# A helical minibinder for a Nocardiaceae polyketide cyclase/dehydrase

The binder covers a helix near the C-terminus of a polyketide cyclase/dehydrase from Nocardiaceae, along with the loop leading into that helix and a short loop nearby. This surface mixes hydrophobic side chains with charged ones. Every structure and outcome described here comes from computation, and none from a binding experiment.

Target sequence: MAKTLRTDESVVINRPLPEVFEYFTDPVHALEWGTNISEYKMLSGAPDQVGSVASLDARVAGAKVHATEEITAYEKNKRIGFASRESKIGYTRELDFDSDGDGATKVTFLQEGETGSGLFKFADAIVQKLYARDVRGNLENAKEILENPNG

Starting binder sequence: PSYEDLLPLQEEVARGRLTQAEFVREISGKASSERIRRRIEQLAREVPEIRSDEEVEAEIDRIIDDNDDLDDEDLLILGMALAILYFIRQNN

Folding the sequences together gives this model.
Amino acid sequence: MAKTLRTDESVVINRPLPEVFEYFTDPVHALEWGTNISEYKMLSGAPDQVGSVASLDARVAGAKVHATEEITAYEKNKRIGFASRESKIGYTRELDFDSDGDGATKVTFLQEGETGSGLFKFADAIVQKLYARDVRGNLENAKEILENPNG
Amino acid sequence: PSYEDLLPLQEEVARGRLTQAEFVREISGKASSERIRRRIEQLAREVPEIRSDEEVEAEIDRIIDDNDDLDDEDLLILGMALAILYFIRQNN
């Protein structure tokens, strides 16, 4: 079995769960909070429909990345999951939404990606650490946007 | 310099075709700044004190955490330089 590298980052956003869920799952907002993403668009289906496919362009650890991914799970106000389709490195990705007390939402970003062996495992680990830092920043950016809607 | 520039050097090291000194020269020539070049040379002097994969990972974490002013390409270069220097030492 191939080994995986896991990215597991979370943020607490002091906004109601349905509002937070709608923000994160609407592709219109993808480039607002995902600042390392330069393009995100649906190729087929709808953003709330399992089996739908999207394409994305991003920058990860200084490199341009292109992938297509399929929505593999959608539970309104709970979670959305993805699996890569056309990607140099296979991955799964998930956003989970949990209530964190009155009026707050915990958002968890989980991603598992394939890794190499030998020297390549160190390269993959460095890239994963840089990616995790980007993910933390993106989640904090979404928090700022949602908590400060006028700017 | 970019991550793609490092891939051919990494392959040569993995196949035993580059020495530590050769690697340092090549990657120093690709460094974006004098600061990065000096840090690579410092890593080459420090690597004999690193004794485990866990210590390599800890030092990579410190490189990433302590250099908030470097872009991702420079951080990747520093982290990869450390890892490759460690690999060379472990196989000599």

At the start, binder helix 1 lies against target L119, F120 and A123. Helices 4 and 5 cover target F122, I126 and L130, with salt bridges to K121, K129 and R133, and helix 5 also reaches target A61 and G62. Each mutant is made from, and compared with, the working design, meaning the best one so far.

## 1. E73A

E73A, in binder helix 5, is predicted to be harmless. The glutamate rests against target G62, whereas alanine only grazes A61 and G62, and binder D72 picks up a contact with target L130. The long acidic side chain seems dispensable, but removing it brings no gain, so the working design keeps E73.

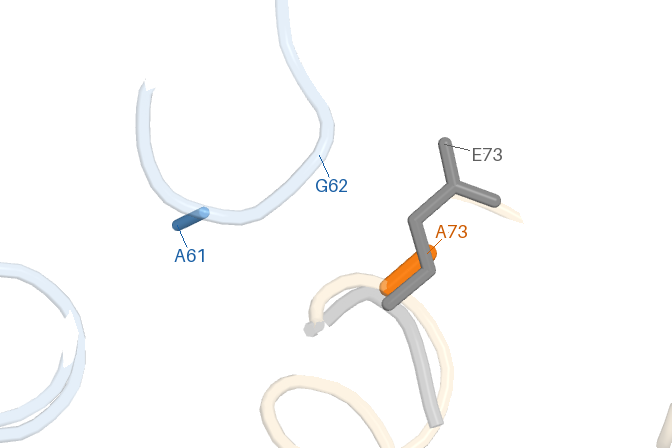
E73A beside target A61 and G62, with the old side chain in gray, the new one in orange and target residues in blue. These views use one predicted model apiece and draw its polar contacts as dashes; the description keeps to bonds found in a majority of the models.

## 2. E57S

Shortening a helix 4 side chain with E57S is predicted to be harmless. Glutamate and serine both just brush target F122, so there is apparently little to lose. The substitution is not carried forward.

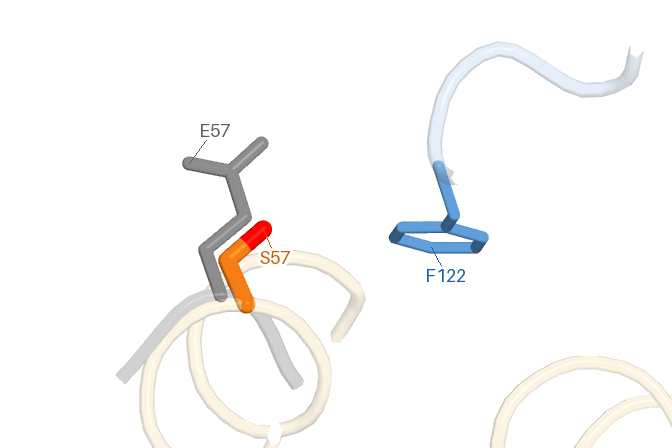
E57S near target F122.

## 3. D72L

D72L is predicted to be harmful, and the mutant has no reliably modelled binding pose. In helix 5, the aspartate touches target A61 and forms a salt bridge with R133, despite lying near the like-charged D134. Leucine may fail because it offers these charged neighbours no polar group. D72 stays.

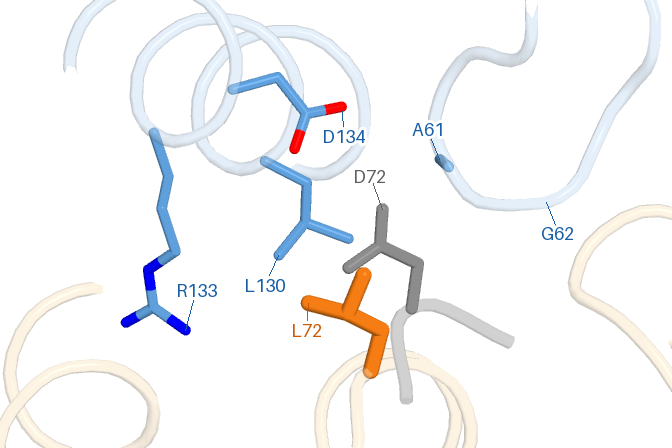
D72L with target A61, G62, L130, R133 and D134.

## 4. D61N

In helix 4, D61N is predicted to be harmless. Asparagine still lies against target K129 but, being neutral, gives up the aspartate's salt bridge to it. That charge pair appears to add little, and the working design is unchanged.

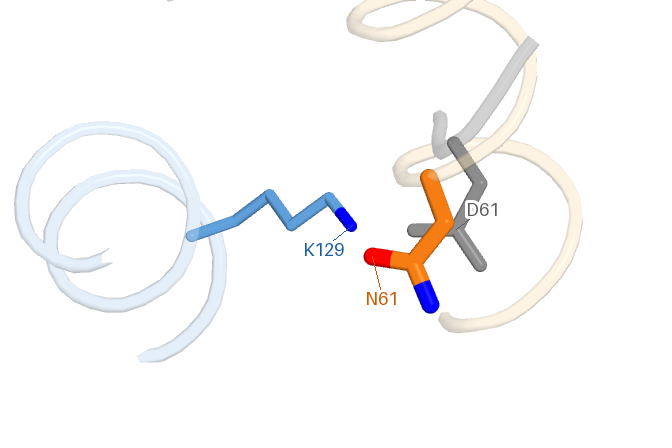
D61N next to target K129.

## 5. L75N

The prediction for L75N, in helix 5, is that it is harmful. Leucine packs against target L130, while the mutant cannot be placed on the target with confidence. A polar amide is probably a poor partner for this hydrophobic spot, and L75 is retained.

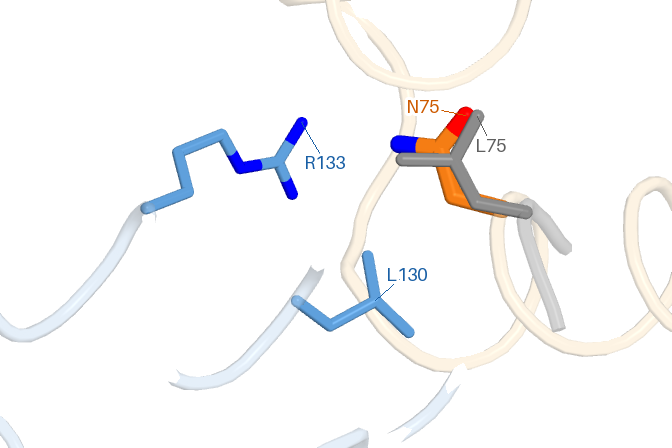
L75N with target L130 and R133.

## 6. G79Y

G79Y is predicted to be harmful. The glycine, in helix 5, makes only a glancing contact with target I126, and tyrosine leaves the complex without a dependable model. There may be no room for a large ring where the binder helix passes the target. Glycine stays.

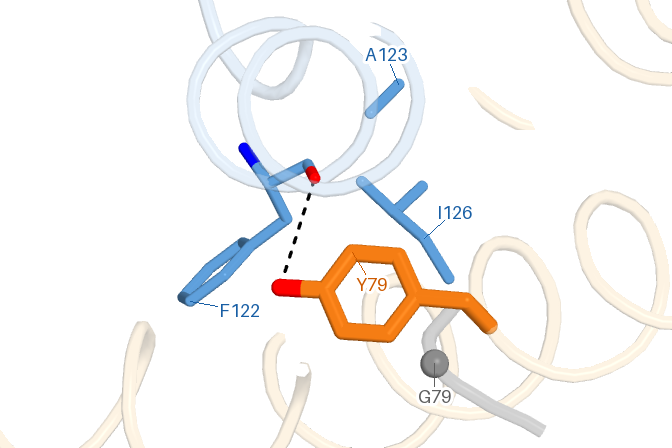
G79Y among target F122, A123 and I126.

## 7. I60D

Putting a charge into helix 4 with I60D is predicted to be harmless. Aspartate keeps the isoleucine's contact with target I126 and also reaches K129. Binder I64 now meets I126, while binder Y3 loses target A123 and binder L76 loses I126. These gains and losses may cancel, and the substitution is not kept.

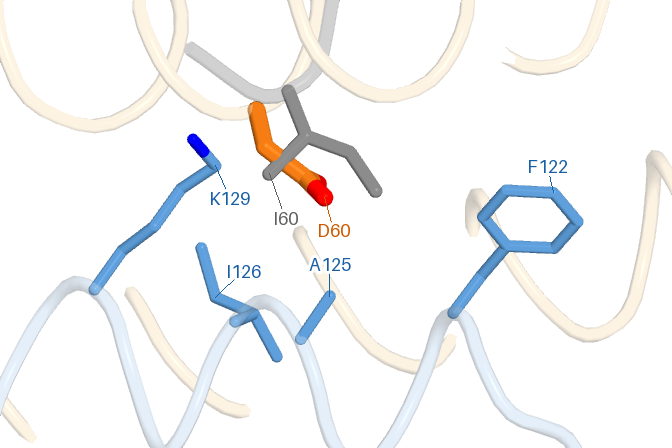
I60D with target F122, A125, I126 and K129.

## 8. L75I

L75I is predicted to be harmless. Isoleucine sits against target L130 as leucine does, and binder D72 also comes into contact with L130. Taken with L75N, this suggests that hydrophobic character matters more here than exact branching. With no gain, leucine remains.

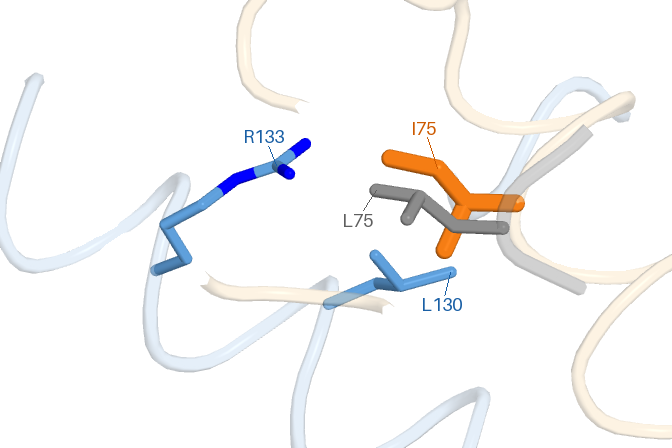
L75I beside target L130 and R133.

## 9. D53Y

Another helix 4 substitution, D53Y, is predicted to be harmless. The salt bridge to target K121 disappears, while the contact with F122 persists. Either the charge pair is worth little or the aromatic ring makes up for it. The working design keeps D53.

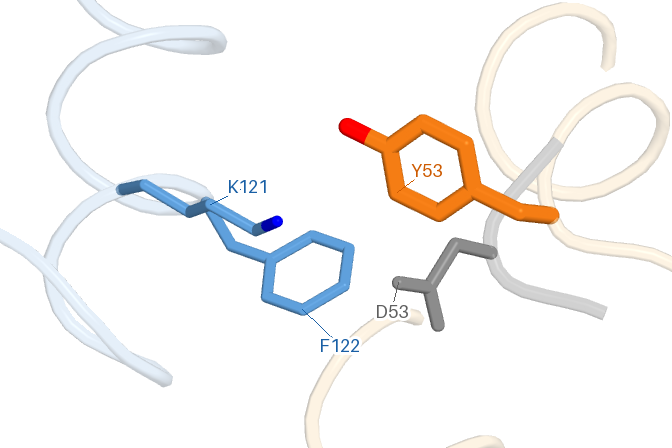
D53Y with target K121 and F122.

## 10. E11A

Trimming helix 1 with E11A is predicted to be harmless. The glutamate only skims target F120, and alanine has no lasting contact with the target. So marginal an interaction seems easy to give up, but the mutant is no better and is set aside.

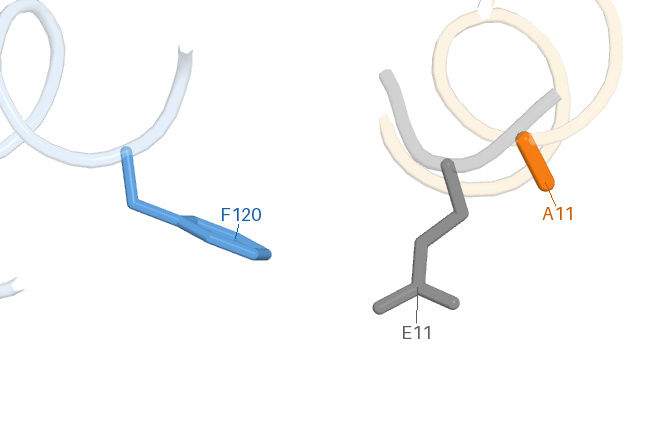
E11A near target F120.

## 11. D72Y

D72Y is predicted to be harmless. Tyrosine loses the salt bridge to target R133, but it lies against A61, L130 and D134 and hydrogen bonds to D134, replacing a like-charge encounter. Unlike leucine, it brings a polar group, which may be why it is tolerated. It is not adopted.

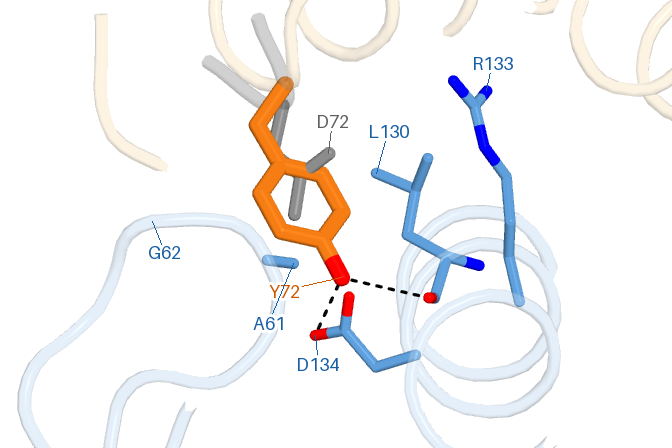
D72Y among target A61, G62, L130, R133 and D134.

## 12. F87H

F87H, in helix 5, is predicted to be helpful. Both rings pack against target L119, so the contacts do not explain the gain. A smaller, more polar ring may simply suit a site next to the target's loop. This mutant becomes the working design.

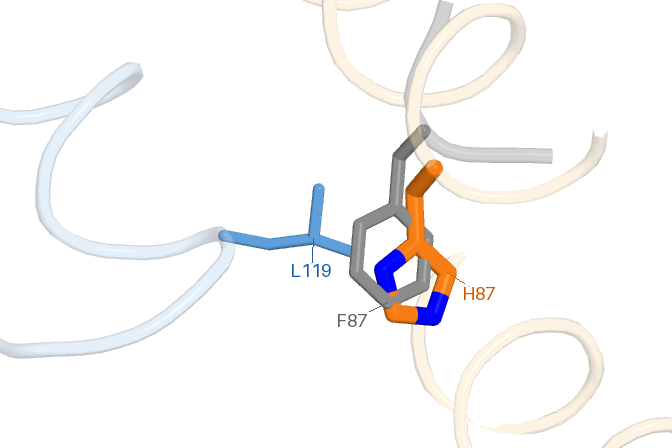
F87H beside target L119.

## 13. V13T

On the F87H background, V13T is predicted to be harmful. Neither residue makes a persistent target contact, so the interface offers no direct explanation. Swapping a methyl group for a hydroxyl could disturb the packing of binder helix 1. Valine is retained.

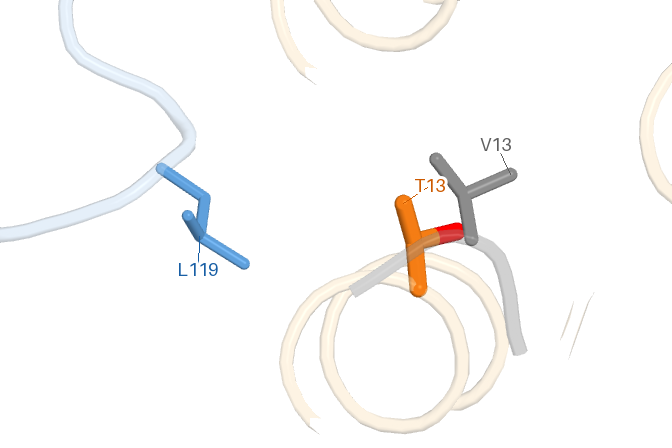
V13T with target L119.

## 14. V56L

Lengthening a helix 4 side chain with V56L is predicted to be harmful. Valine and leucine both touch target F122, leaving the cause unclear. The larger leucine may fit less neatly against the ring, and V56 stays.

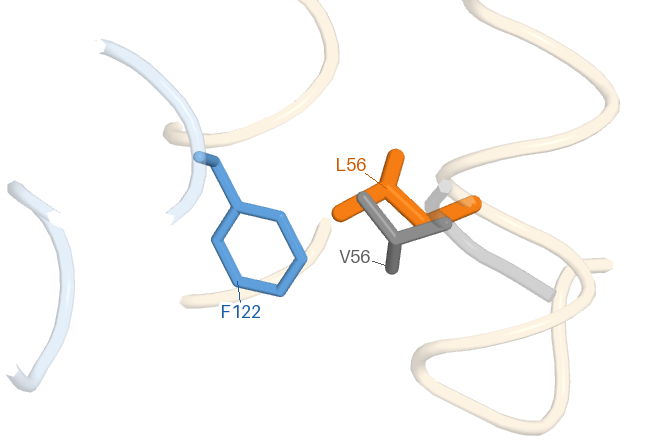
V56L next to target F122.

## 15. H87Y

H87Y is predicted to be harmful. Histidine rests on target L119, whereas tyrosine holds no consistent contact with the target. As histidine is favored over both phenylalanine and tyrosine, a compact ring seems to fit best. The working design keeps H87.

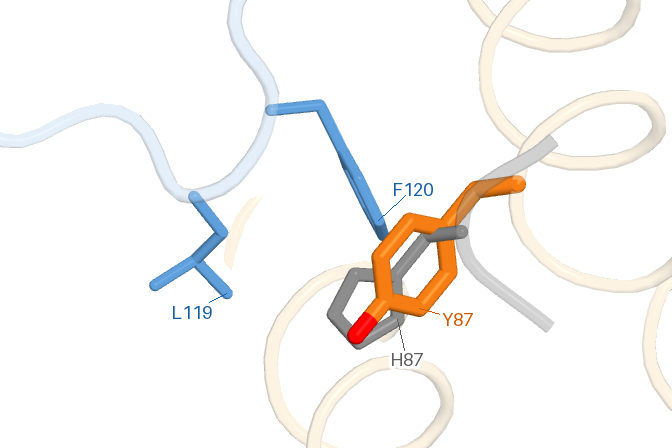
H87Y with target L119 and F120.

## 16. D72A

For D72A, the predicted effect is harmful. In the current working design, the aspartate touches target A61 and L130 and lies close to D134, without showing its earlier salt bridge to R133. Alanine hardly reaches A61 or L130. Lost packing may contribute, but since leucine also does poorly and tyrosine does not, the common thread seems to be a polar group. D72 remains.

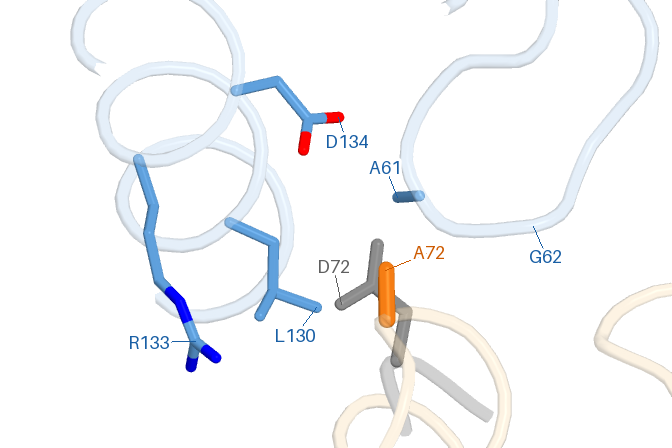
D72A with target A61, G62, L130, R133 and D134.

## 17. D61W

D61W is predicted to be very helpful. Tryptophan gives up the salt bridge to target K129 but still lies against that residue. Since asparagine makes no difference here, the gain probably comes from the broad indole ring, which suits lysine's long aliphatic stem, rather than from removing the charge.

Elsewhere, binder Y3 gains hydrogen bonds to target D124 and the S117 backbone and packs against V127, while binder L76 loses touch with target I126. Part of the benefit may therefore come from a change in how the binder sits. The mutant becomes the working design.

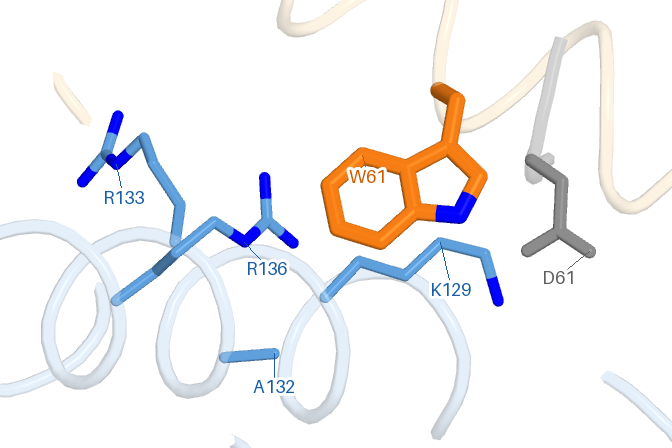
D61W with target K129, A132, R133 and R136.

## The final design

The best design overall carries F87H and D61W. It is predicted to be a large improvement on the start, and its interface is modelled with confidence.

Final binder sequence: PSYEDLLPLQEEVARGRLTQAEFVREISGKASSERIRRRIEQLAREVPEIRSDEEVEAEIWRIIDDNDDLDDEDLLILGMALAILYHIRQNN

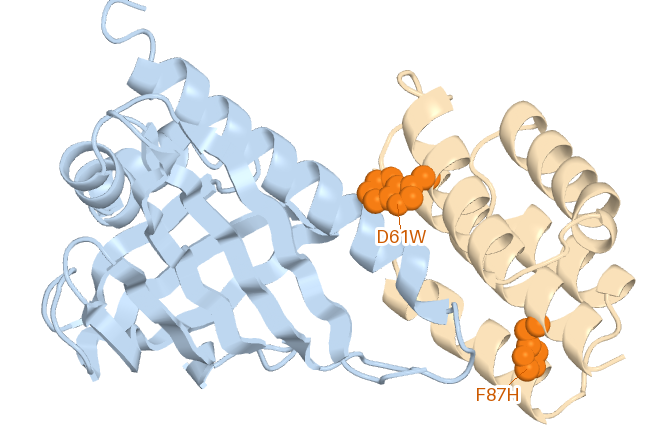
The whole final complex, with the target in pale blue, the binder in pale orange and the side chains that differ from the start as orange spheres.

## What this target wants from a binder

The predictions favor a binder that covers the target's hydrophobic stretch from L119 to L130. In the final model, binder V13, A14, I84 and H87 gather around target F120, and binder V56, A83 and Y86 around F122. Binder I60 and I64 cover target I126, while I64 and L75 cover L130. Binder Y3 and Q10 add hydrogen bonds, though neither is tested by substitution.

The preferred side chains are a large aromatic at binder position 61 against target K129, histidine at 87, leucine or isoleucine at 75, and valine at 13 and 56. Position 72, near target R133 and D134, appears to need a hydrogen-bonding group such as that of aspartate or tyrosine. Positions 11, 53, 57 and 73 each tolerate losing their charge in the starting design, and 60 tolerates gaining one.

The predictions argue against tyrosine at 79 or 87, leucine at 56, a polar replacement at 13 or 75, and a purely nonpolar side chain at 72.